# Antibody substitutions against a phage-related protein

The target is a phage-related protein, possibly a single domain of it: MKESLIQKKILDFLKKRGCYAVKVIAANESGTPDILACCNGKFVGIEVKAGRNKPTKLQMHKLEKIKEAAGISMVAYSVEDVEKMLEDDNG

The starting design is an antibody Fv: VH: QVHLVQSGAEVKKPGASVKVSCKASGYTVTYYSIHWVRQAPGQRLEWMGWIGSFRGRTRYSQKFQDRVTITRDTSASTAYMELSSLRSEDTAVYYCALGDFATGTPDLDIWGQGTMVTVSS VL: DIVMTQSPDSLAVSLGERATINCKSSQNVLRKSNGADQLAWYQQKPGQPPKLLFYWADDRVSGVPDRFSGSGSGTDFTLTISSLQAEDVAVYYCHQDLSSPPTFGGGTKVEIK

The predicted pose of the binder on its target:
């Protein structure tokens, strides 16, 4: 599945759940997560990957900065990954 | 660096309960899901359950569902696992571990040092 | 539950020789959404927590020596140590997290012959 389709599915899931969610198309900092959202008052950053692609060190660093600021951040390969992170999953 | 520090060893009698703590240092315990895994002497690792980072929802292995409770205290940056109605076969080392994406990998990459619980009559 | 079966239970290998550890799952552990086998390898030394070596069957964790390799797919997986070193003496576990509960193999104890 292409990364762009995975991103779209994640965005649709987040919006259906009642989050305010946007795809980041431009930012002034490298490694900014692909999706930013506000869910239940929490800042959420999601780096989306397809197949077996891995986040870069810079991308992981940016996700950690979100956590340091008391946000939620994750690497996601599917909508199921996002659901597991946000709601507890069967594995 | 992120570290998980667990409470000390415990000796319990059958029928008692034990509550093991897992303190996160270097971040808040709510940033990642926390798994609990045990290992009886000479035996394989056995997953017990999980608490999620976002809502704090818990999920338990069917084997332990009636006896295990996983909680967290955000102000203390600590997760807990309580196992009740202890039996001698519950003698094991109990580990906490960080869940998915804590280090950018899809598996358990950061573990506590383990807590030995001995159940003897 | 997905049952993970390792063989052999124990293995004695001379220093510098190859150690081969097999893991078989009772069900396919391929996650269709990402095309990756949800299979990990852990190393555990006495008195220590498990250390993750590989995920997705053959993806090496940073810092794991090149003499370790993971291979296999579907239900049959292998961890290979191409030239055993003294520090590789440990118990090795395979692990699946395709379906809940995540389950571990019975372990393979690797010793110096």
């Amino acid at each position: 599945m292409k990364e762009s389709l995975i991103q779209k599915k994640i965005l649709d899931f987040l919006k259906k759940r009642g989050c305010y969610a946007v795809k980041v198309i431009a930012a002034n900092e490298s490694g900014t997560p692909d999706i930013l959202a506000c869910c239940n008052g929490k800042f959420v950053g999601i780096e989306v990957k397809a197949g077996r692609n891995k986040p870069t060190k810079l991308q992981m660093h940016k996700l950690e900065k979100i956590k340091e600021a008391a946000g939620i951040s994750m690497v996601a390969y599917s909508v199921e990954d996002v659901e597991k992170m946000l709601e507890d999953d069967n594995g | 660096q992120v570290h998980l520090v667990q409470s000390g060893a415990e000796v319990k009698k059958p029928g008692a309960s034990v509550k093991v703590s897992c303190k996160a240092s270097g971040y808040t315990v709510t940033y990642y899901s926390i798994h609990w895994v045990r290992q009886a002497p000479g035996q394989r690792l056995e997953w017990m359950g999980w608490i999620g980072s976002f809502r704090g929802r818990t999920r338990y292995s069917q084997k332990f569902q009636d006896r295990v409770t996983i909680t967290r205290d955000t102000s203390a940056s600590t997760a807990y696992m309580e196992l009740s109605s202890l039996r001698s076969e519950d003698t094991a080392v109990y580990y906490c571990a960080l869940g998915d994406f804590a280090t950018g990998t899809p598996d358990l990459d950061i573990w506590g040092q383990g807590t030995m619980v001995t159940v003897s009559s | 539950d997905i049952v993970m079966t390792q063989s052999p239970d124990s293995l004695a290998v001379s220093l510098g020789e190859r150690a081969t550890i097999n893991c078989k799952s009772s069900q396919n552990v391929l996650r269709k959404s990402n095309g990756a086998d949800q299979l990990a390898w852990y190393q555990q030394k006495p008195g220590q927590p498990p250390k993750l070596l590989f995920y997705w069957a053959d993806d090496r964790v940073s810092g794991v020596p090149d003499r370790f390799s993971g291979s296999g797919s579907g239900t049959d997986f292998t961890l290979t140590i191409s030239s055993l070193q003294a520090e590789d003496v440990a118990v090795y576990y395979c692990h699946q997290d395709l379906s809940s509960p995540p389950t571990f193999g019975g372990g393979t104890k690797v010793e110096i012959k």

All structures and binding effects here are computed, and none has been measured. Numbering is sequential along each chain. Binder residues are marked VH or VL, and unmarked residues belong to the target.

At the start, VH F54 in CDR-H2 lies against C39, N40, K42, I72 and L86, while VH W50 and VH R57 meet the acidic tail around D88. CDR-H1 touches K67, and VH F101 in CDR-H3 rests on V75 and Y77. The light chain gathers around R52, K54 and Y77, with VL D58 and VL D59 supplying salt bridges.

Each design is compared with the parent, the best design up to that point.

## Design 1: VH T58F

VH T58 in CDR-H2 has no stable target contact. Does phenylalanine here improve affinity?

Prediction: No, affinity drops, so the parent stays.

The ring finds no lasting partner either, and the contacts leave the loss unexplained.

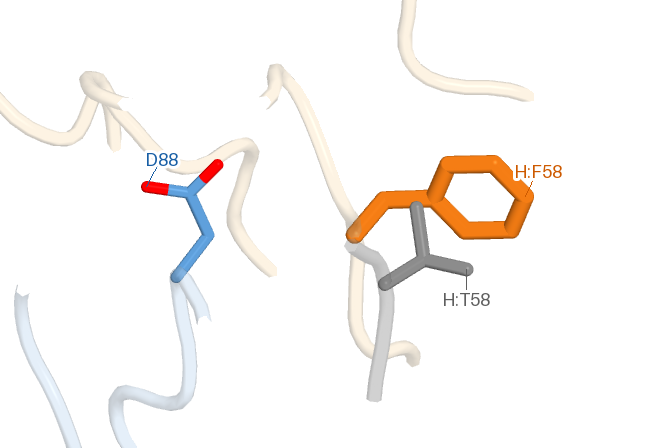
VH T58F near D88, with the old side chain gray, the new one orange and target residues blue. Each close-up shows one of several predicted models, with close polar atoms joined by dashes; some don't hold up in repeat predictions, and the text doesn't count them.

## Design 2: VH G104E + VL W56D

VH G104 in CDR-H3 grazes M60. VL W56 in CDR-L2 packs against R52 and Y77, and its backbone hydrogen-bonds to R52. Is this variant likely to gain or lose affinity?

Prediction: Likely to lose a great deal. Neither substitution is kept.

No reliable pose emerges. Losing the broad indole is a plausible cause, but the added glutamate could also contribute.

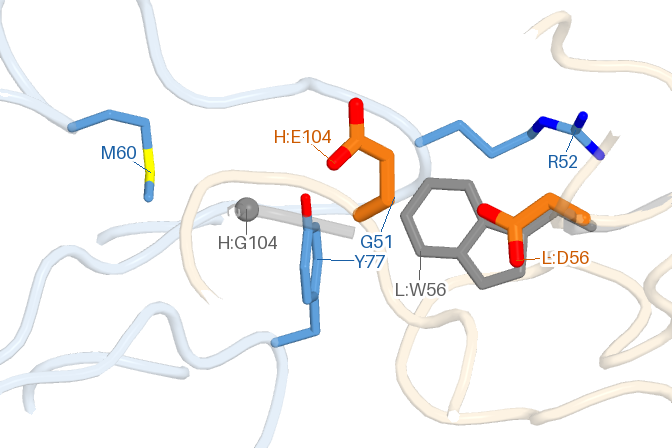
VH G104E + VL W56D, laid onto the parent's pose, with G51, R52, M60 and Y77.

## Design 3: VH D100Y

VH D100 in CDR-H3 has no persistent partner on the target. True or false: tyrosine here would outperform the parent.

Prediction: False, the two would roughly tie, and the parent stays.

The tyrosine also lacks stable contacts. VH R55 and VH R57 gain salt bridges to E87, with no apparent net benefit.

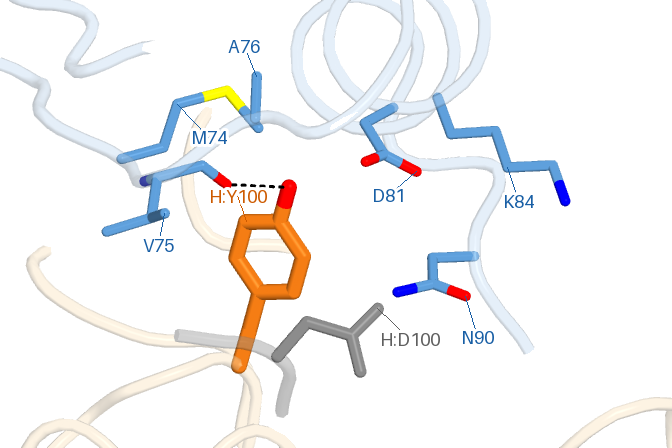
VH D100Y with M74, V75, A76, D81, K84 and N90.

## Design 4: VL W56Y

VL W56, which lies against R52 and Y77, now changes alone. Where does this variant stand relative to the parent?

Prediction: Far behind, so tryptophan stays.

Again the pose is uncertain. Since even another aromatic falls short, this site probably needs the indole's larger face. That could also account for design 2.

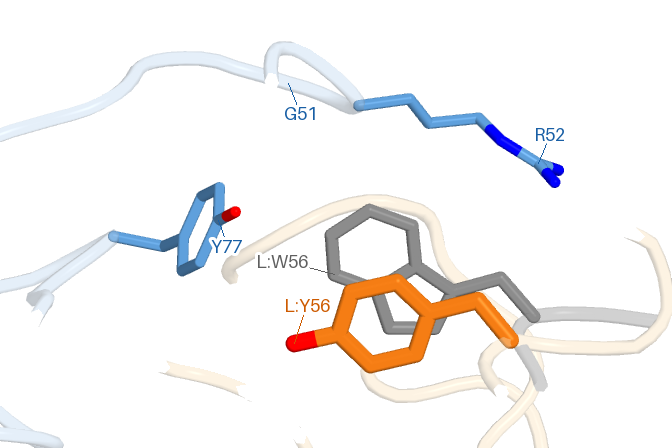
VL W56Y with G51, R52 and Y77.

## Design 5: VH D100E

Glutamate lengthens the unpartnered VH D100 while keeping its charge. Is binding lower or higher?

Prediction: Neither; it is essentially the same, and aspartate stays.

The extra reach brings no stable contact.

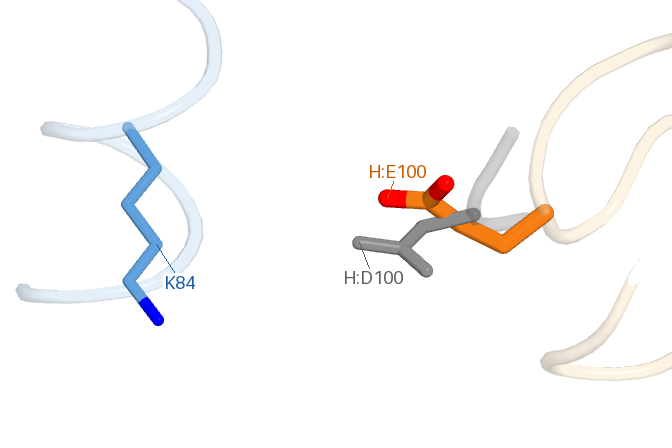
VH D100E near K84.

## Design 6: VH D100L

Leucine puts a nonpolar side chain in place of the same unpartnered aspartate. Does this improve affinity?

Prediction: No, affinity drops. The parent is unchanged.

Leucine only brushes M60. Aspartate, glutamate and tyrosine all carry a polar group, which this position may prefer, though the contacts do not show why.

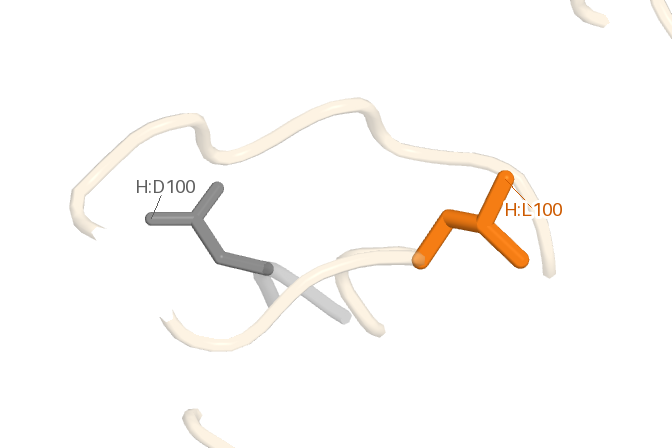
VH D100L, with the old binder laid onto the new pose and no target residue close enough to draw.

## Design 7: VL R31Y + VL S100T

VL R31 in CDR-L1 forms a salt bridge with D81, and VL S100 in CDR-L3 lightly touches N90 and G91. Is a gain or loss of affinity likely?

Prediction: A large gain. This design becomes the parent.

VL Y31 hydrogen-bonds to S78 and D81 and packs against D81, while VL T100 has no stable contact. The pose shifts: VH W50 leaves D88 and D89, and the backbone of VH residues 53 to 55 gains hydrogen bonds to E87. Both the tyrosine contacts and this new grip may help, but the two substitutions cannot be credited separately.

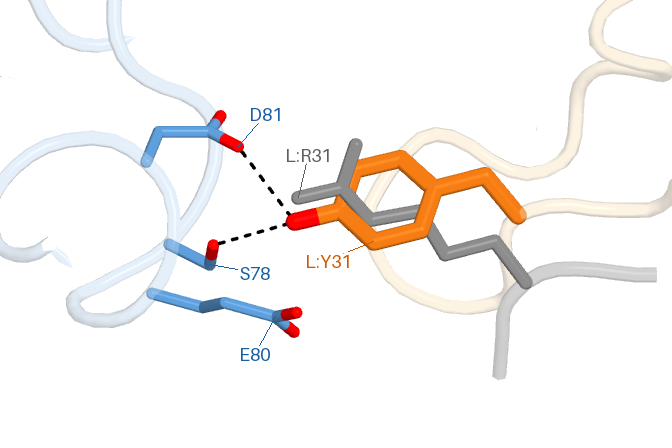
VL R31Y with S78, E80 and D81.

## Design 8: VH A102T + VL A36L

VH A102 in CDR-H3 sits against K67, and VL A36 in CDR-L1 against R52. True or false: this pair would outperform the parent.

Prediction: False, it would badly underperform. Both alanines stay.

Threonine only skims K67, S73 and M74. Leucine still touches R52, but VL N34 and VL W56 lose their backbone hydrogen bonds to it, and VL W56 its packing there. Either branched side chain may be disturbing the fit.

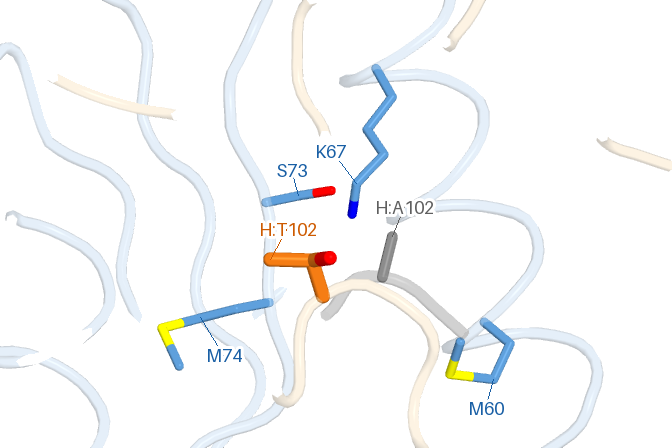
VH A102T with M60, K67, S73 and M74.

## Design 9: VH S53Q

VH S53 in CDR-H2 hydrogen-bonds to E87 through its backbone. Where does the glutamine variant stand?

Prediction: Behind the parent, which is retained.

Glutamine reaches K67 with a hydrogen bond, but VH residues 53 to 55 lose their backbone bonds to E87. The longer side chain seems to trade away the more useful interaction.

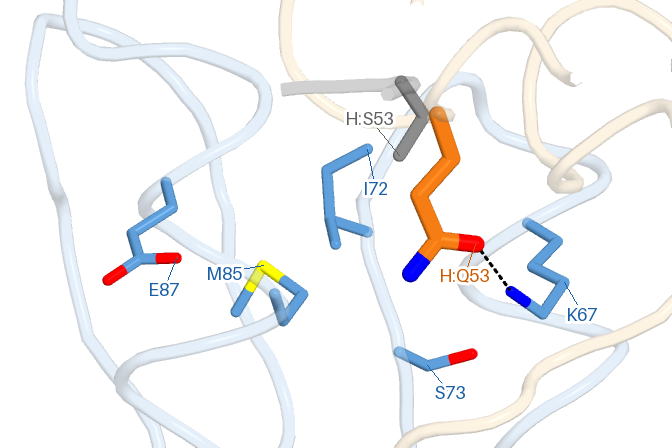
VH S53Q with K67, I72, S73, M85 and E87.

## Design 10: VH F101Y

In the current pose, VH F101 makes only glancing contact with V75. Is binding lower or higher with tyrosine?

Prediction: Lower, so phenylalanine stays.

Tyrosine has no stable contact. Its hydroxyl may be poorly suited to the nonpolar surface around V75.

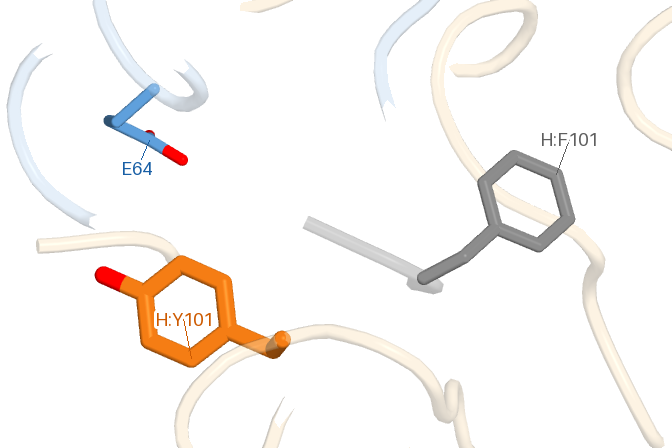
VH F101Y near E64, with the old binder laid onto the new pose.

## Design 11: VH F101W

Tryptophan now replaces the phenylalanine that just reaches V75. Does affinity improve?

Prediction: Yes, it improves. This design becomes the parent.

The indole packs against K54, P55, M60 and V75, and neighbouring VH A102 gains L63 and E64. The larger ring probably covers a mostly nonpolar patch that phenylalanine and tyrosine cannot span.

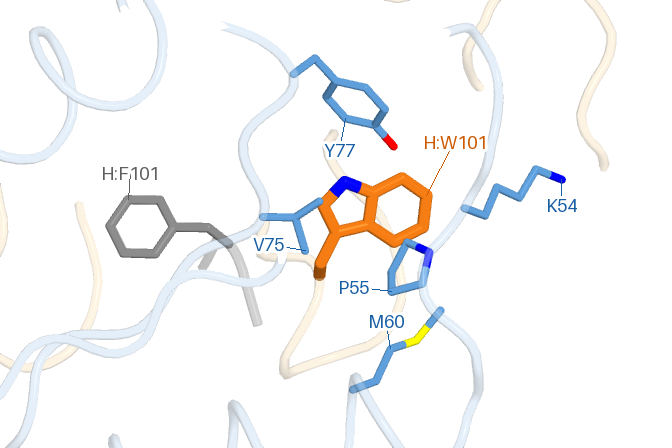
VH F101W with K54, P55, M60, V75 and Y77, the old binder laid onto the new pose.

## Design 12: VH Y27F

VH Y27 in CDR-H1 rests against E68, and phenylalanine removes its hydroxyl. Is affinity likely to rise or fall?

Prediction: Likely to fall. Tyrosine stays.

The E68 contact disappears. VH W50 returns to the tail, while VH S53 and VH F54 lose their backbone bonds to E87. The hydroxyl may help seat the heavy chain beside this acidic surface.

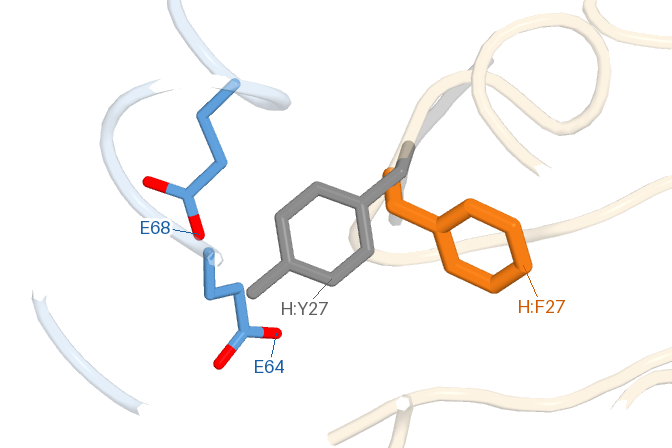
VH Y27F with E64 and E68.

## Design 13: VL Y31H

VL Y31 hydrogen-bonds to S78 and D81 and lies against D81. True or false: histidine would outperform it.

Prediction: False, it would fall far short. The parent stays.

Histidine scarcely reaches either residue, and distant VH F54 loses C39 and N40. Tyrosine's length and hydroxyl appear to support the whole pose.

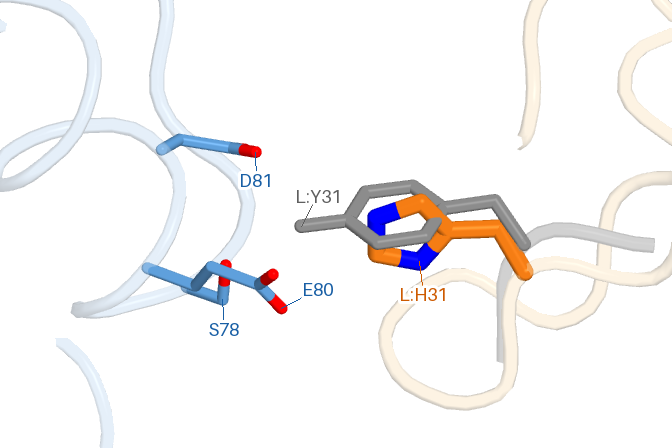
VL Y31H with S78, E80 and D81.

## Design 14: VH F54H + VL N34L

VH F54 packs against C39, N40, K42, I72, L86 and E87, with backbone bonds to K42 and E87. VL N34 in CDR-L1 touches Y77 and bonds backbone to backbone with R52. Where does this variant stand?

Prediction: Far behind the parent. Neither change is kept.

Histidine retains only I72 and L86, and leucine keeps Y77 but loses R52. The smaller, more polar ring probably suits this partly hydrophobic site poorly, though either substitution could drive the loss.

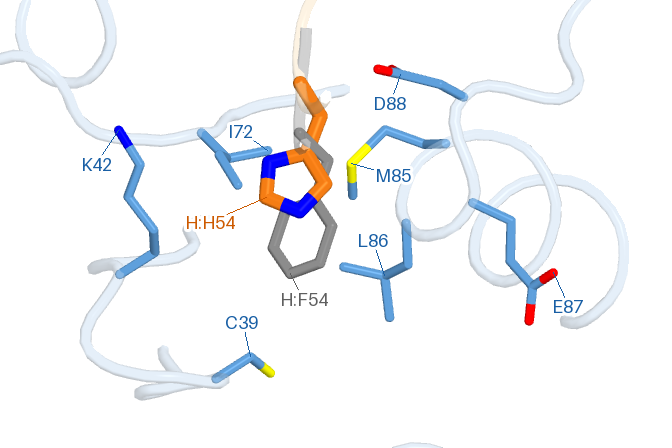
VH F54H with C39, K42, I72, M85, L86, E87 and D88.

## Design 15: VL A36Y

VL A36 packs against R52. Is binding lower or higher with tyrosine?

Prediction: Neither; it is about the same, so alanine stays.

Tyrosine lies against R52 and K54 and hydrogen-bonds to the R52 backbone. However, VH W101 and VL Y55 lose K54, and VL N34 loses its bond to R52. Gains and losses seem to cancel, and bulk itself appears tolerable here.

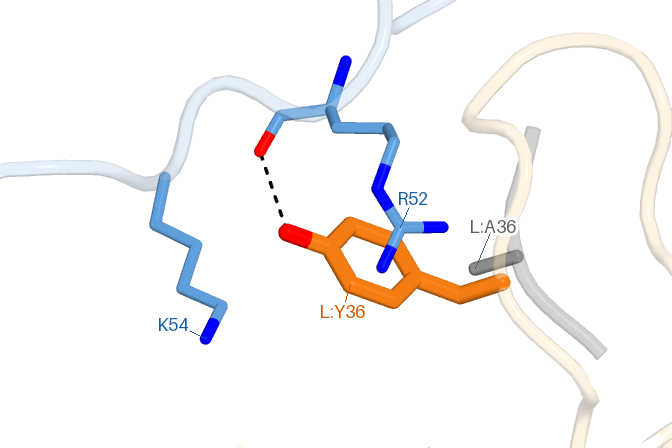
VL A36Y with R52 and K54.

## Design 16: VH R59I + VL Y55W

VH R59 in CDR-H2 forms a salt bridge with D89 and touches G91. Framework residue VL Y55 packs against K54. Does this pair improve affinity?

Prediction: No, affinity drops sharply. The parent stays.

Isoleucine touches D89 and N90 but cannot pair charges, while tryptophan keeps K54. The pose shifts, and VH F54 loses N40 and I72. The missing salt bridge is a plausible cause, but the larger ring may share responsibility.

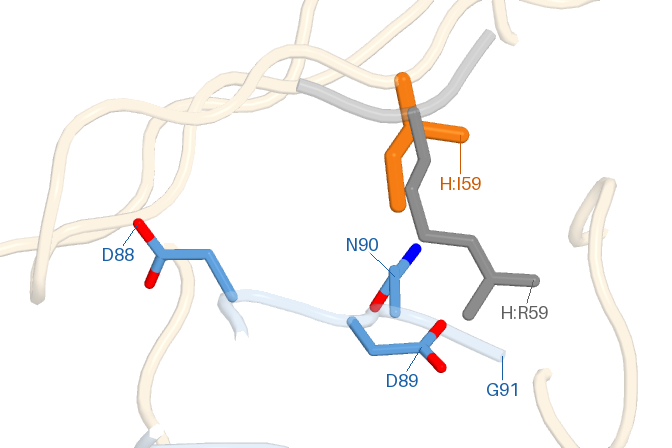
VH R59I with D88, D89, N90 and G91.

## Design 17: VH Y27F + VH G52T

VH Y27 contacts E68, and VH G52 in CDR-H2 grazes E87. Is this variant likely to gain or lose affinity?

Prediction: Likely to lose heavily. Neither substitution is kept.

Neither new residue holds a target contact. VH S53 loses its bond to E87, and VH F54 loses C39 and N40. VH Y27F alone costs less, suggesting that threonine adds harm, perhaps by distorting the loop.

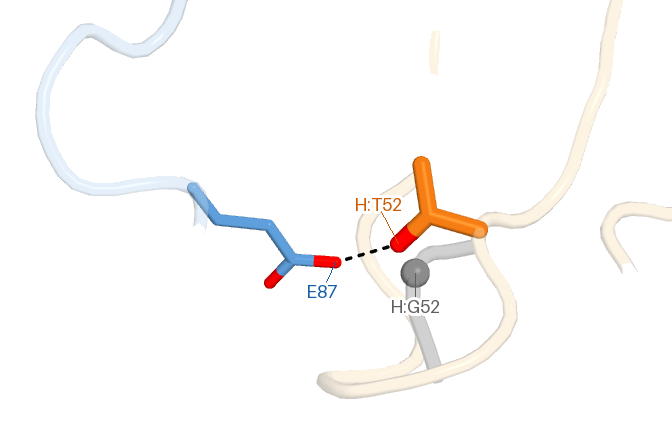
VH G52T near E87.

## The best design and what the target wants

Design 11 is the best overall, combining VL R31Y + VL S100T + VH F101W. It is predicted to bind far better than the start, with a confidently modelled interface.

Its sequence is: VH: QVHLVQSGAEVKKPGASVKVSCKASGYTVTYYSIHWVRQAPGQRLEWMGWIGSFRGRTRYSQKFQDRVTITRDTSASTAYMELSSLRSEDTAVYYCALGDWATGTPDLDIWGQGTMVTVSS VL: DIVMTQSPDSLAVSLGERATINCKSSQNVLYKSNGADQLAWYQQKPGQPPKLLFYWADDRVSGVPDRFSGSGSGTDFTLTISSLQAEDVAVYYCHQDLSTPPTFGGGTKVEIK

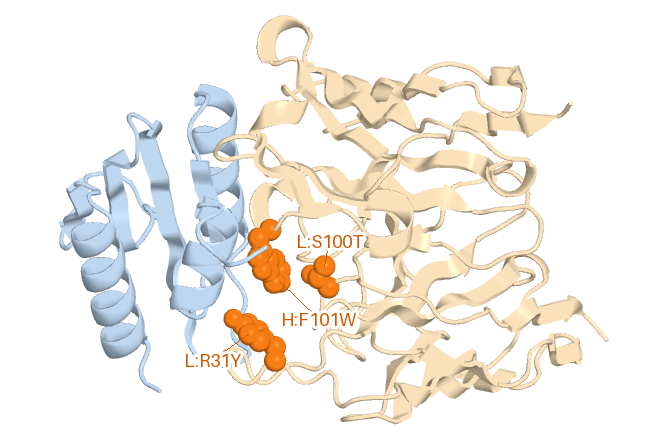
The final complex, with the target pale blue, the binder pale orange and side chains that differ from the start as orange spheres.

The predictions favor well-fitted aromatics: tryptophan at VH 101 over P55, M60 and V75, tryptophan at VL 56 against R52 and Y77, and tyrosine at VL 31 reaching S78 and D81. They also support tyrosine at VH 27 beside E68 and, less directly, phenylalanine at VH 54 against I72 and L86.

In the favored pose, the CDR-H2 backbone grips E87, with small residues at VH 52 and 53. Charges are complementary: VH R55, R57 and R59 face the acidic tail, VL D58 and D59 face R52 and K54, and VH D100 now pairs with K67.

The predictions argue against shrinking these aromatics, putting leucine at VH 100 or phenylalanine at VH 58, and adding contacts at the expense of the hydrogen bonds to E87.